# Fitting a helical minibinder to a GAF domain-containing protein

A leucine sits between an aspartate and a glutamate on the surface of one target helix, an oily foothold in charged surroundings. The target is a GAF domain-containing protein from Actinomycetes, and the binder is an 80-residue minibinder that meets it with two helices.

Target sequence: MCSSDLAHAEAARCVRALLALGRTGEGAAMAGLGFLGQLLGDRADLDAFVRQTLGPVLDYDERRGTELVATLRAYFANGAQLARTKDVLHVHVNTVVQRLERVASLLGEDWQAPDRALEIQLALRLHRLGSAR

Starting binder: PTEEERELRYYIKTKADHLEGLYEERAETRAKVEADPGDEEARRRLAKIENHILMIEILKALAEAEARQLKIERMRRELQ

Co-folded model of the target and the binder:
Amino acid sequence: MCSSDLAHAEAARCVRALLALGRTGEGAAMAGLGFLGQLLGDRADLDAFVRQTLGPVLDYDERRGTELVATLRAYFANGAQLARTKDVLHVHVNTVVQRLERVASLLGEDWQAPDRALEIQLALRLHRLGSAR
Amino acid sequence: PTEEERELRYYIKTKADHLEGLYEERAETRAKVEADPGDEEARRRLAKIENHILMIEILKALAEAEARQLKIERMRRELQ
């Protein structure tokens, strides 16, 4: 019952501490903190970030009954390795590839670029935590 | 441990390994900036490395918090 509340409180403290350390850095580090700074102070900002980042995939899954979010979570949880991802999801590797191609069409072909992939991973984590509340 | 806990442990290890490499790159790049403060390329690279480190540390911290929560839930079930 209170388990989800403990995880969120601990995560929020860790994020605040890490962002505080980053705010003492150079101007480029400050630019990287801009969207994260909004996330720390307001639950509505967290929801907006998740919607902005994952919205098209979340909507597609809801409309079509697909598992694109679950596929993304498994993909990043398994080091972006197709072989591990298909095993965890219990589908053929071609199914994983087709789902990730759909993700690219929804989020942009650059979704695996380093900065973009990190934002998607953060949104996936925040989405999971928000759902547990 | 559950399958979800093992998945999180693997994710945490993957992030830790990535951070280890980035910490080494940061140290090397900091040395270049210190040796030549006017090296704009080294300064831009250092800032990019520090942004990546921050993001990955956040991801790792969130995963660690989730893993601790799952362990607590499992231990409660096992006590019944």
């Amino acid at each position: 019952m209170c388990s989800s509340d403990l995880a969120h409180a601990e995560a929020a403290r860790c994020v605040r501490a890490l962002l505080a350390l980053g705010r003492t850095g150079e101007g480029a580090a400050m630019a990287g903190l801009g969207f994260l700074g909004q996330l720390l102070g307001d639950r509505a900002d967290l929801d907006a970030f998740v919607r902005q980042t994952l919205g098209p995939v979340l909507d597609y899954d809801e409309r079509r009954g697909t598992e694109l979010v679950a596929t993304l979570r498994a993909y990043f949880a398994n080091g972006a390795q197709l072989a591990r991802t298909k095993d965890v999801l219990h589908v053929h590797v071609n199914t994983v590839v087709q789902r990730l191609e759909r993700v690219a069409s929804l989020l942009g072909e650059d979704w695996q670029a380093p900065d973009r992939a990190l934002e998607i991973q953060l949104a996936l984590r925040l989405h999971r935590l928000g759902s547990a509340r | 441990p559950t399958e979800e806990e093992r998945e999180l442990r693997y994710y945490i290890k993957t992030k830790a390994d990535h951070l280890e490499g980035l910490y080494e790159e940061r140290a090397e790049t900091r040395a270049k900036v210190e040796a030549d403060p006017g090296d704009e390329e080294a300064r831009r690279r250092l800032a990019k490395i520090e942004n990546h480190i921050l993001m990955i540390e956040i991801l790792k911290a969130l995963a660690e918090a989730e893993a601790r929560q799952l362990k607590i839930e499992r231990m409660r079930r096992e006590l019944q």

Every structure and outcome here reflects how a prediction model sees the interface, with nothing measured in a lab.

At the start, that leucine, Leu118, lies against His52, Met55 and Ile56 of the binder's second helix. The first helix sets Tyr10 and Tyr11 against the target's Phe76 to Arg84 stretch. Substitutions always refer to the binder, and each design is made from, and compared with, the best design so far.

## Along the second helix

E66R comes out far behind in the prediction. The binder's Glu66, late in the second helix, forms salt bridges with target Arg125 and Arg128. With arginine there, the binder cannot be placed reliably, probably because repulsion between positive charges replaces that attraction.

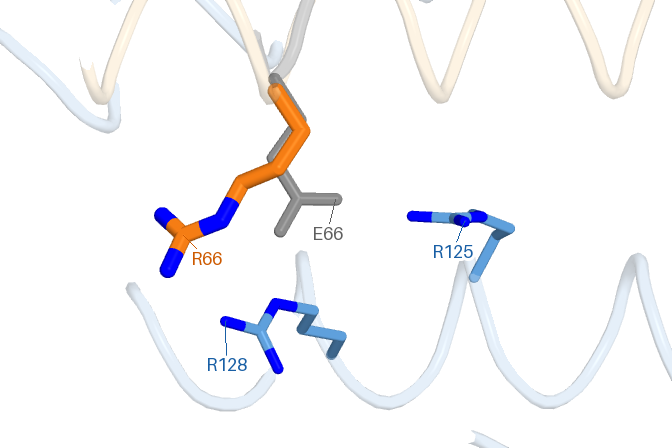
E66R beside target Arg125 and Arg128, overlaid on the earlier pose, with the old side chain gray, the new one orange and target residues blue. Throughout, dashed lines are the polar contacts of just the one model drawn; a bond that most other predictions lack is treated as absent in the text.

L8F with A65Y falls behind the starting design. The binder's Leu8 only grazes target Arg125, while its Ala65 rests against target Glu10. The aromatic replacements leave the binding geometry uncertain. Added bulk may be responsible, though neither ring can be singled out.

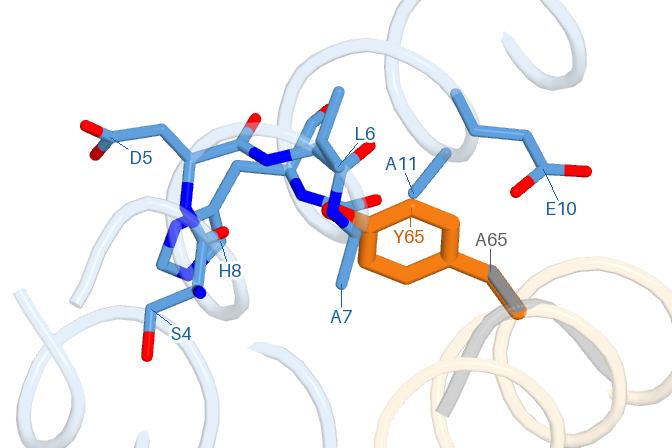
A65Y overlaid on the earlier pose, near target Ala7, Glu10 and Ala11.

Pairing L54M with I58Y puts the design far behind. Midway along the second helix, Leu54 brushes target Leu18, and Ile58 sits against target Val15. No dependable arrangement emerges for the variant. Tyrosine may be too large or polar for isoleucine's place, but methionine could also contribute.

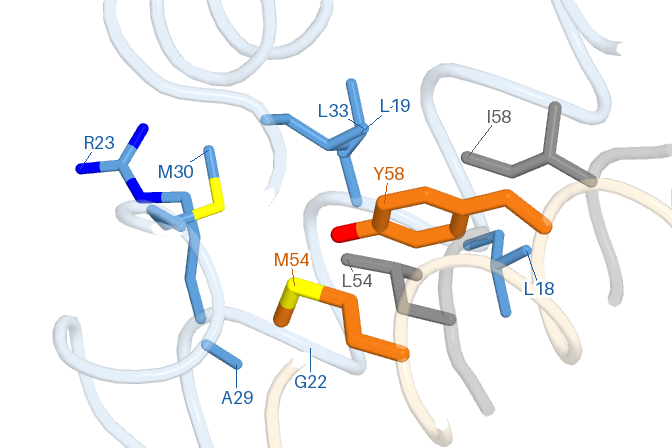
I58Y and L54M with target residues including Leu18, Leu19 and Leu33.

N51Y with A65E comes out ahead in the prediction. Binder Asn51 has no steady partner, whereas Tyr51 lies against target Gly32 and Asp115 and hydrogen-bonds to Glu119. Binder Lys48 also gains a salt bridge to target Asp115. The new Glu65 sits near the like-charged target Glu10, so the tyrosine, offering both a ring and a hydroxyl, seems the likelier help, although it is not tested alone. Both substitutions are kept.

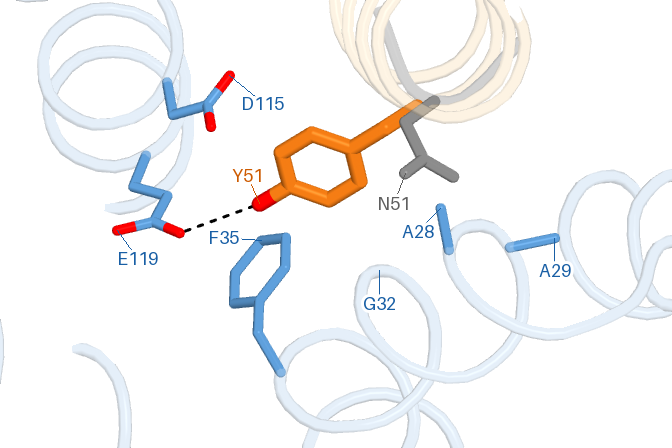
N51Y among target Gly32, Phe35, Asp115 and Glu119.

The prediction places E66Y with Q69K far behind, with no trustworthy binding position. Binder Gln69 only skims target Ala7 and Glu10, but Glu66 pairs with target Arg125 and Arg128. Removing the acid while adding a nearby lysine plausibly spoils the charge match.

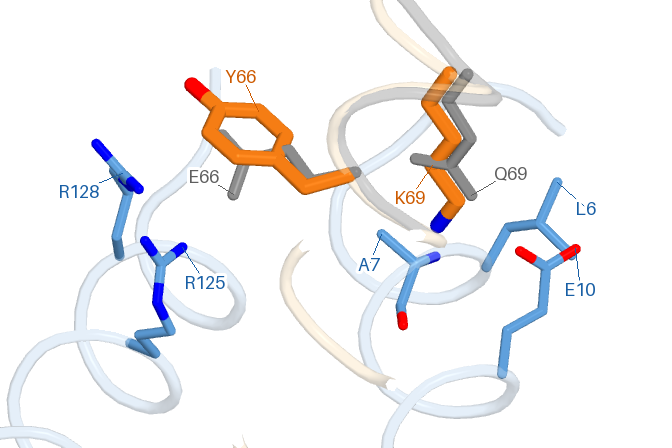
E66Y and Q69K overlaid on the earlier pose, with target Ala7, Glu10, Arg125 and Arg128.

Y51Q, A61R and E66H together also land far behind. The binder gives up the Tyr51 ring against target Gly32 and Asp115, along with the acid facing the target's arginines. Its Ala61, marginally touching target Cys14, becomes long and charged. Any of these could explain why the complex is left unresolved.

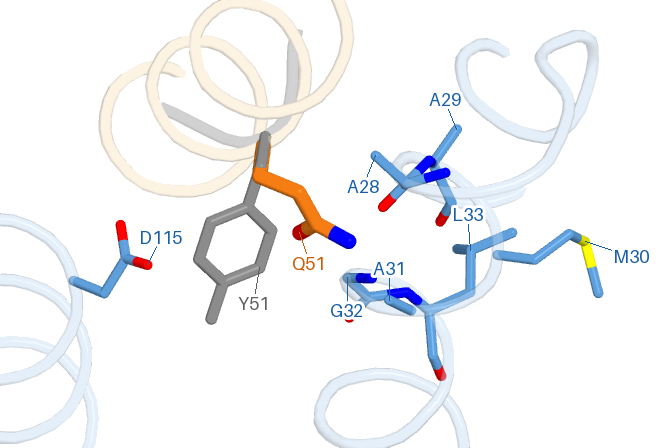
Y51Q overlaid on the earlier pose, near target Ala28, Gly32 and Asp115.

A design carrying A47M and L62A comes out far behind. Binder Ala47 has no consistent contact, while Leu62 leans on target Ala11. The variant's placement is unreliable, perhaps because trimming the leucine removes hydrophobic packing, though the methionine's effect is not separated.

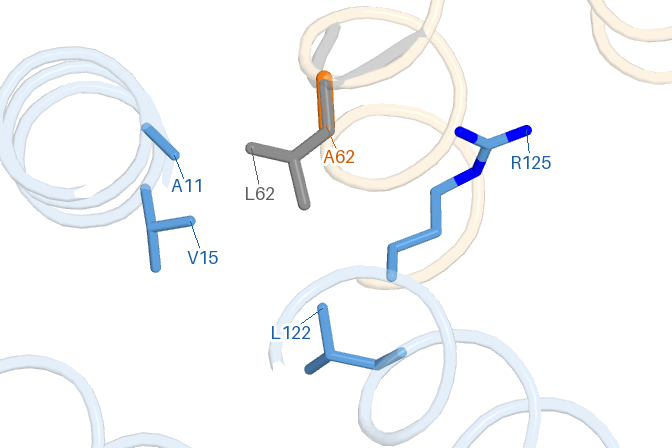
L62A overlaid on the earlier pose, with target Ala11, Val15, Leu122 and Arg125.

## The target's Leu118 patch and Gly79 loop

On its own, M55G comes out behind in the prediction. Binder Met55 spans target Leu118, Glu119 and Leu122, whereas glycine scarcely reaches Leu36 and Leu118. The binder shifts, bringing its Tyr51 and Leu59 onto Leu118, but its Tyr11 loses target Phe76 and Gln121. Glycine probably leaves a gap and may also loosen the helix.

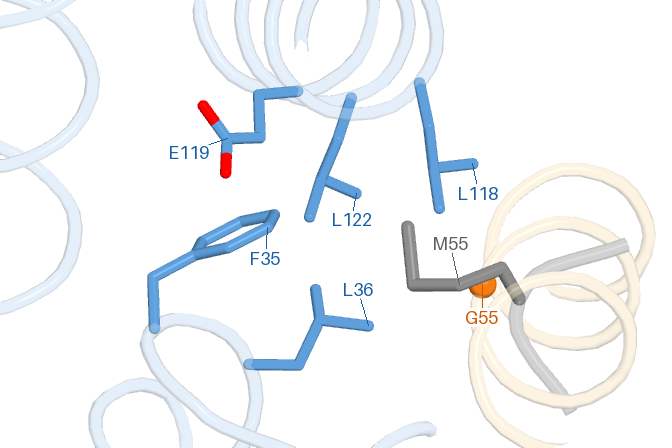
M55G facing target Leu36, Leu118, Glu119 and Leu122.

Y10E with A63W trails far behind the best design so far. In the first helix, Tyr10 lies against target Asn78 and Arg84; in the second, Ala63 just reaches target Arg125. Glutamate could in principle pair with Arg84, yet no convincing complex is predicted. Either the lost ring or the bulky tryptophan may be responsible.

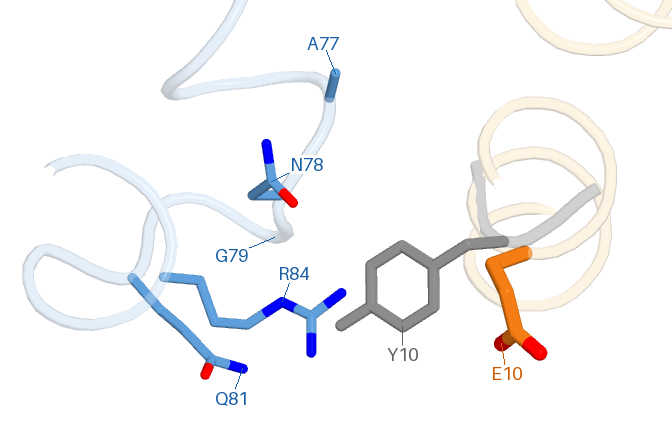
Y10E overlaid on the earlier pose, beside target Asn78, Gln81 and Arg84.

H52L moves the design ahead in the prediction. Binder His52 hydrogen-bonds to target Asp115 and touches Leu118; leucine nestles against both and adds Pro114. As the binder resettles, its Leu59 gains target Leu118, while its Lys48 loses the salt bridge and its Ile58 leaves target Leu36. Nonpolar fit seems to be worth more here than the hydrogen bond. Leu52 is carried forward.

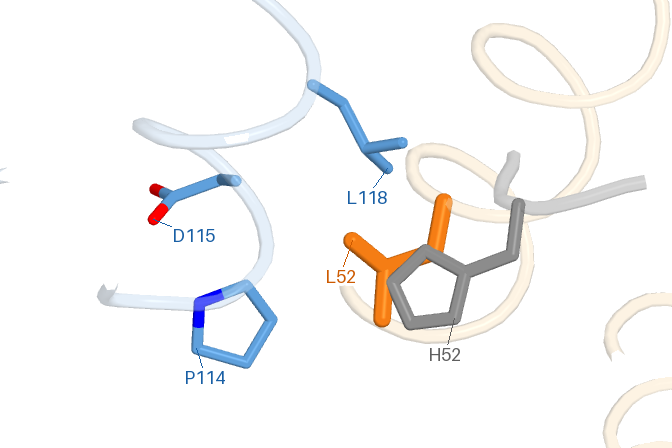
H52L against target Pro114, Asp115 and Leu118.

With L54F and M55L, the design comes out ahead. Binder position 54 trades a glancing contact with target Leu18 for ring packing against Ala11. Leu55 keeps target Leu118 but lacks methionine's contacts with Glu119 and Leu122, and in the shifted complex binder Tyr11 leaves target Phe76. The new ring may outweigh these losses, though the contacts do not settle it. Both substitutions stay.

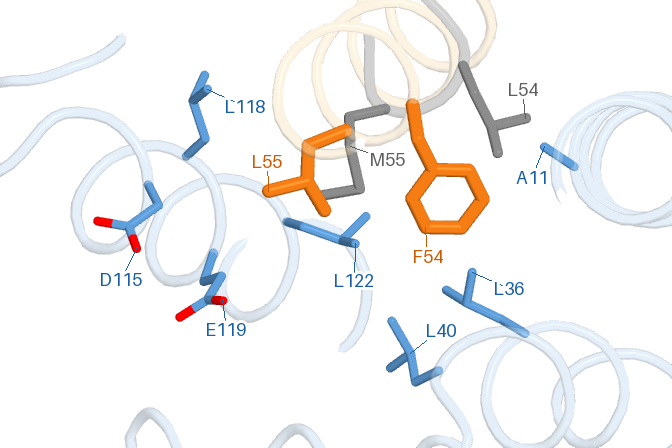
M55L and L54F with target Ala11, Leu36, Leu118 and Leu122.

Combining L8A, T14Q and K48E brings the design out ahead. Binder position 8 loses its faint touch on target Arg125, Gln14 just grazes target Gly79, and position 48 has no steady partner before or after. The benefit may be indirect: the binder moves, restoring the hydrogen bond from its Tyr10 to target Gln81 and the packing of its Tyr11 against target Phe76. All three substitutions are retained.

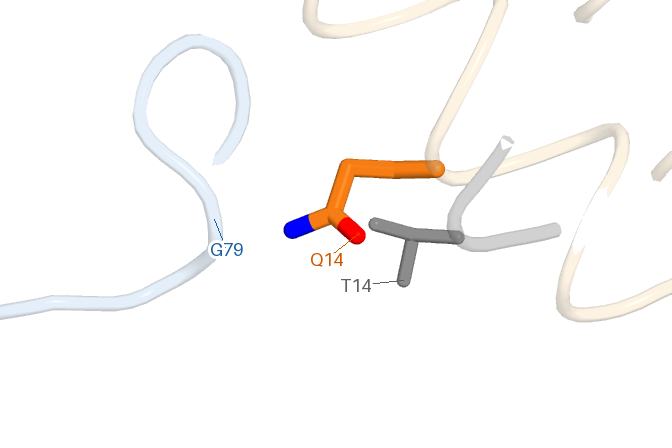
T14Q beside target Gly79.

## The binder's aromatic side chains

Y11Q comes out far behind in the prediction. Binder Tyr11 rests against target Phe76 and hydrogen-bonds to Gln121, while glutamine bonds instead to the backbone of target Ala77. The binder shifts, and its Tyr10 loses target Asn78, Gln81 and Arg84. This single substitution suggests that Tyr11 also holds its neighbor in place, which a flexible polar side chain fails to do.

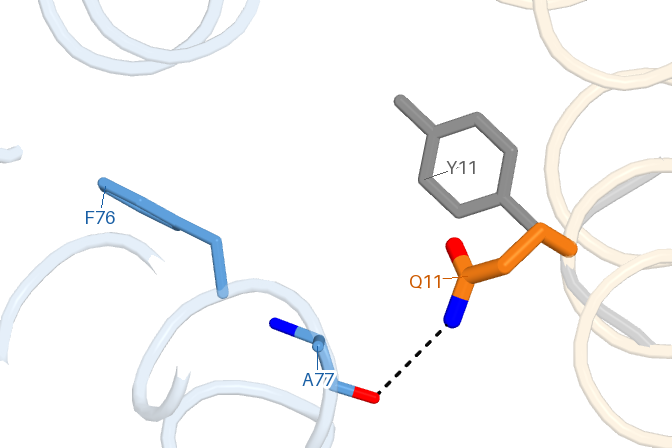
Y11Q near target Phe76 and Ala77, with the old binder overlaid on the new pose.

Y10K, E50I and F54L leave the design far behind. Lys10 replaces the tyrosine's packing and hydrogen bond with a positive charge near target Arg84. Binder Phe54, by now against target Phe35, becomes a leucine with no steady partner, and position 50 has none either way. Charge repulsion and lost aromatic packing are both plausible causes.

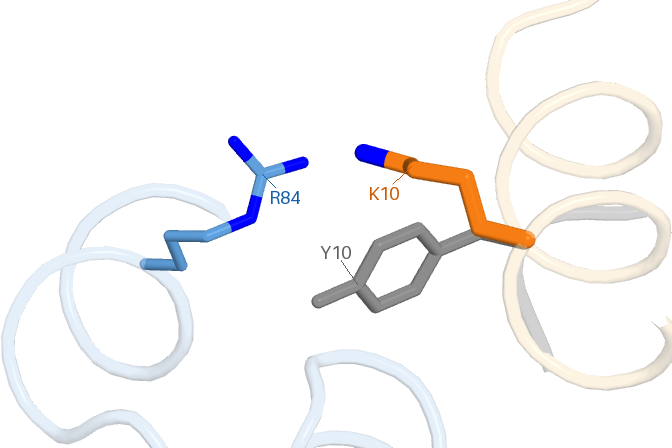
Y10K near target Arg84, with the old binder overlaid on the new pose.

The prediction puts E7P, Y11F and F54S far behind as a group. Lacking a hydroxyl, binder Phe11 cannot hydrogen-bond to target Gln121, and it lies against Arg125 instead of Phe76. Ser54 loses target Phe35, and binder Tyr10 loses its bond to target Gln81. Pro7, like the glutamate before it, hardly reaches the target, but it may distort the first helix. These effects cannot be separated.

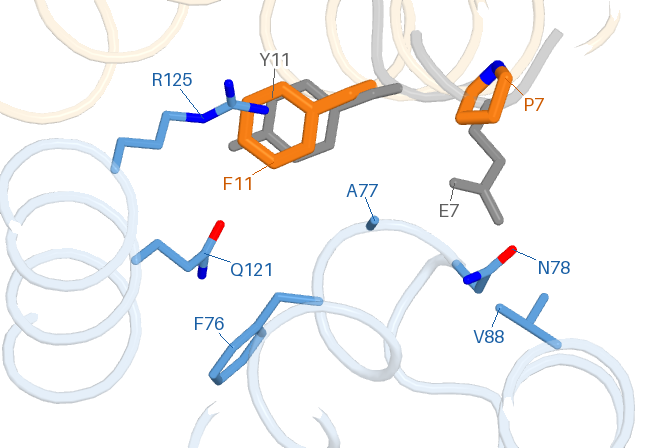
Y11F and E7P with target Phe76, Ala77, Gln121 and Arg125.

## The center and rim of the interface

L55V, I56W and E65Y come out far behind, with no well-defined complex. Binder Leu55 and Ile56 both press against target Leu118, while Glu65 now has no steady contact. Shortening one central side chain and greatly enlarging the next probably disrupts the fit, although Tyr65 may contribute.

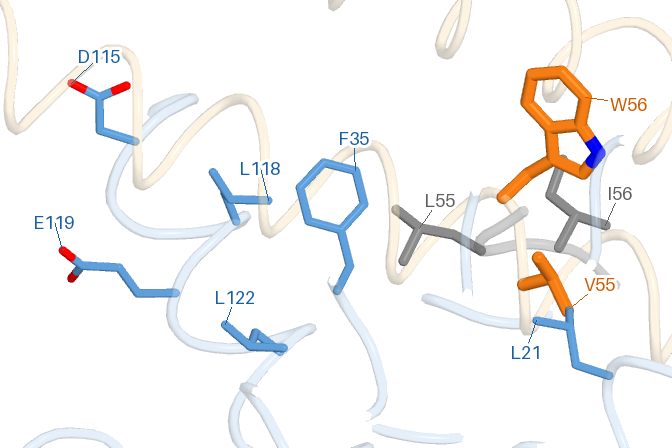
L55V and I56W with target Phe35, Leu118 and Leu122.

E50V comes out about level in the prediction. Binder Glu50 has no lasting contact, and valine finds target Ala28 as the binder shifts. This small hydrophobic contact at the rim apparently adds little, and the substitution is not kept.

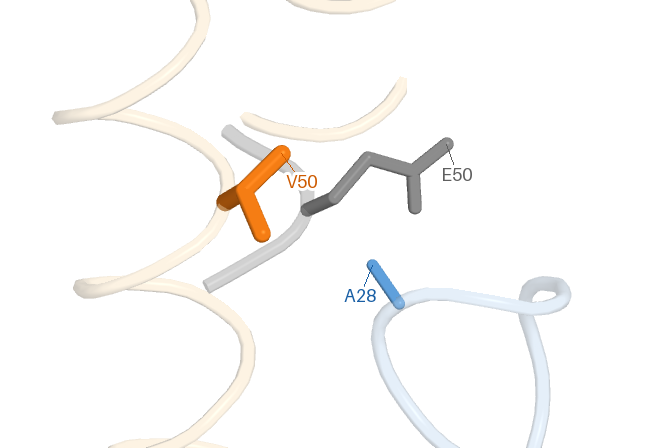
E50V beside target Ala28.

E7M, E50S and I56M together roughly tie with the best design so far. Met7 turns a marginal touch on target Val88 into packing, Ser50 picks up target Ser4, and Met56 preserves isoleucine's contact with target Leu118. These positions seem to tolerate such changes, but none is carried forward.

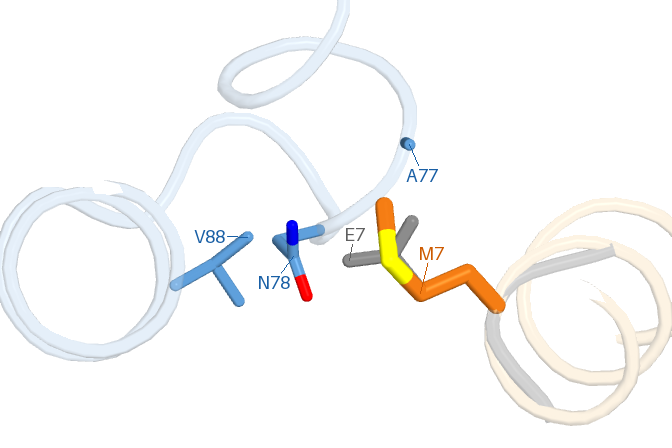
E7M near target Ala77, Asn78 and Val88, with the old binder overlaid on the new pose.

With Y11D, A63W and Q69D, the design drops far behind. Asp11 only skims the tyrosine's partners, target Phe76 and Gln121, and binder Tyr10 loses target Asn78, Gln81 and Arg84. Position 63 still just brushes target Arg125, and position 69 remains unengaged. The resemblance to Y11Q points to the missing Tyr11 as the likely main cause.

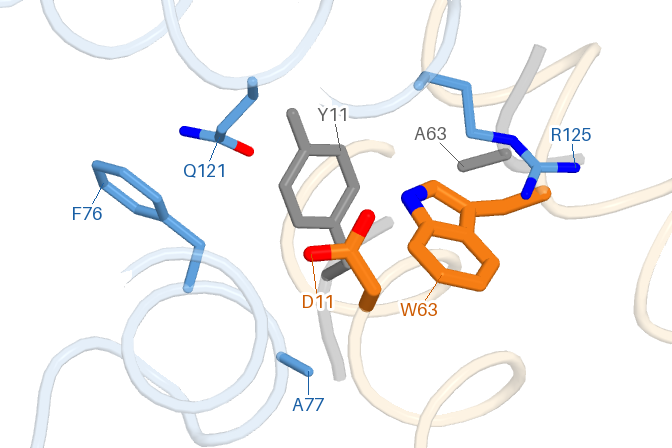
Y11D and A63W with target Phe76, Ala77, Gln121 and Arg125.

## The whole interface

The best design overall carries L8A, T14Q, K48E, N51Y, H52L, L54F, M55L and A65E. It comes out far ahead of the start, with a confidently predicted interface.

Final binder: PTEEEREARYYIKQKADHLEGLYEERAETRAKVEADPGDEEARRRLAEIEYLIFLIEILKALAEEEARQLKIERMRRELQ

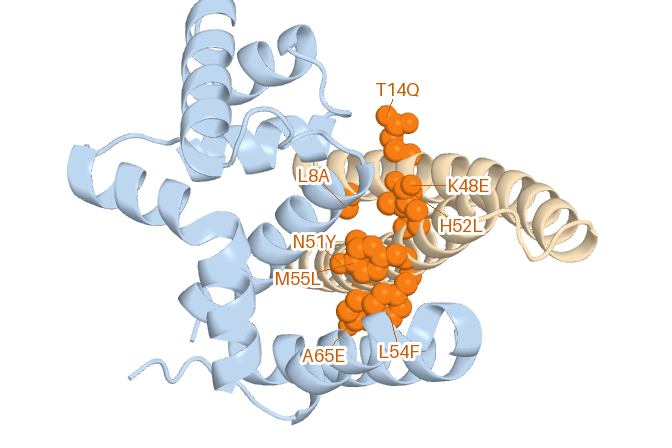
The final complex, with the target pale blue, the binder pale orange and side chains that differ from the start as orange spheres.

The predictions favor a hydrophobic center around target Leu118, supplied by binder Leu52, Leu55, Ile56 and Leu59. Medium-sized nonpolar side chains suit this patch, with H52L the clearest single example. Beside it they favor aromatic rings, Tyr51 bonding to target Glu119 and Phe54 against target Phe35, though each arrives with another substitution.

On the first helix, the favored residues are tyrosines that both pack and hydrogen-bond: Tyr10 with target Asn78, Gly79, Gln81 and Arg84, and Tyr11 with target Phe76 and Gln121. Binder Lys15 also bonds to Gln121 but is never varied. Late in the second helix, the predictions favor Leu62 against target Arg125 and an acid at position 66 facing both Arg125 and Arg128.

They disfavor removing that acid, replacing the interface tyrosines or hollowing out the hydrophobic contacts. Designs with large rings at binder positions 56, 58, 63 or 65 also fall behind, always alongside other substitutions, while extra rim contacts from positions 7 and 50 bring no clear predicted gain.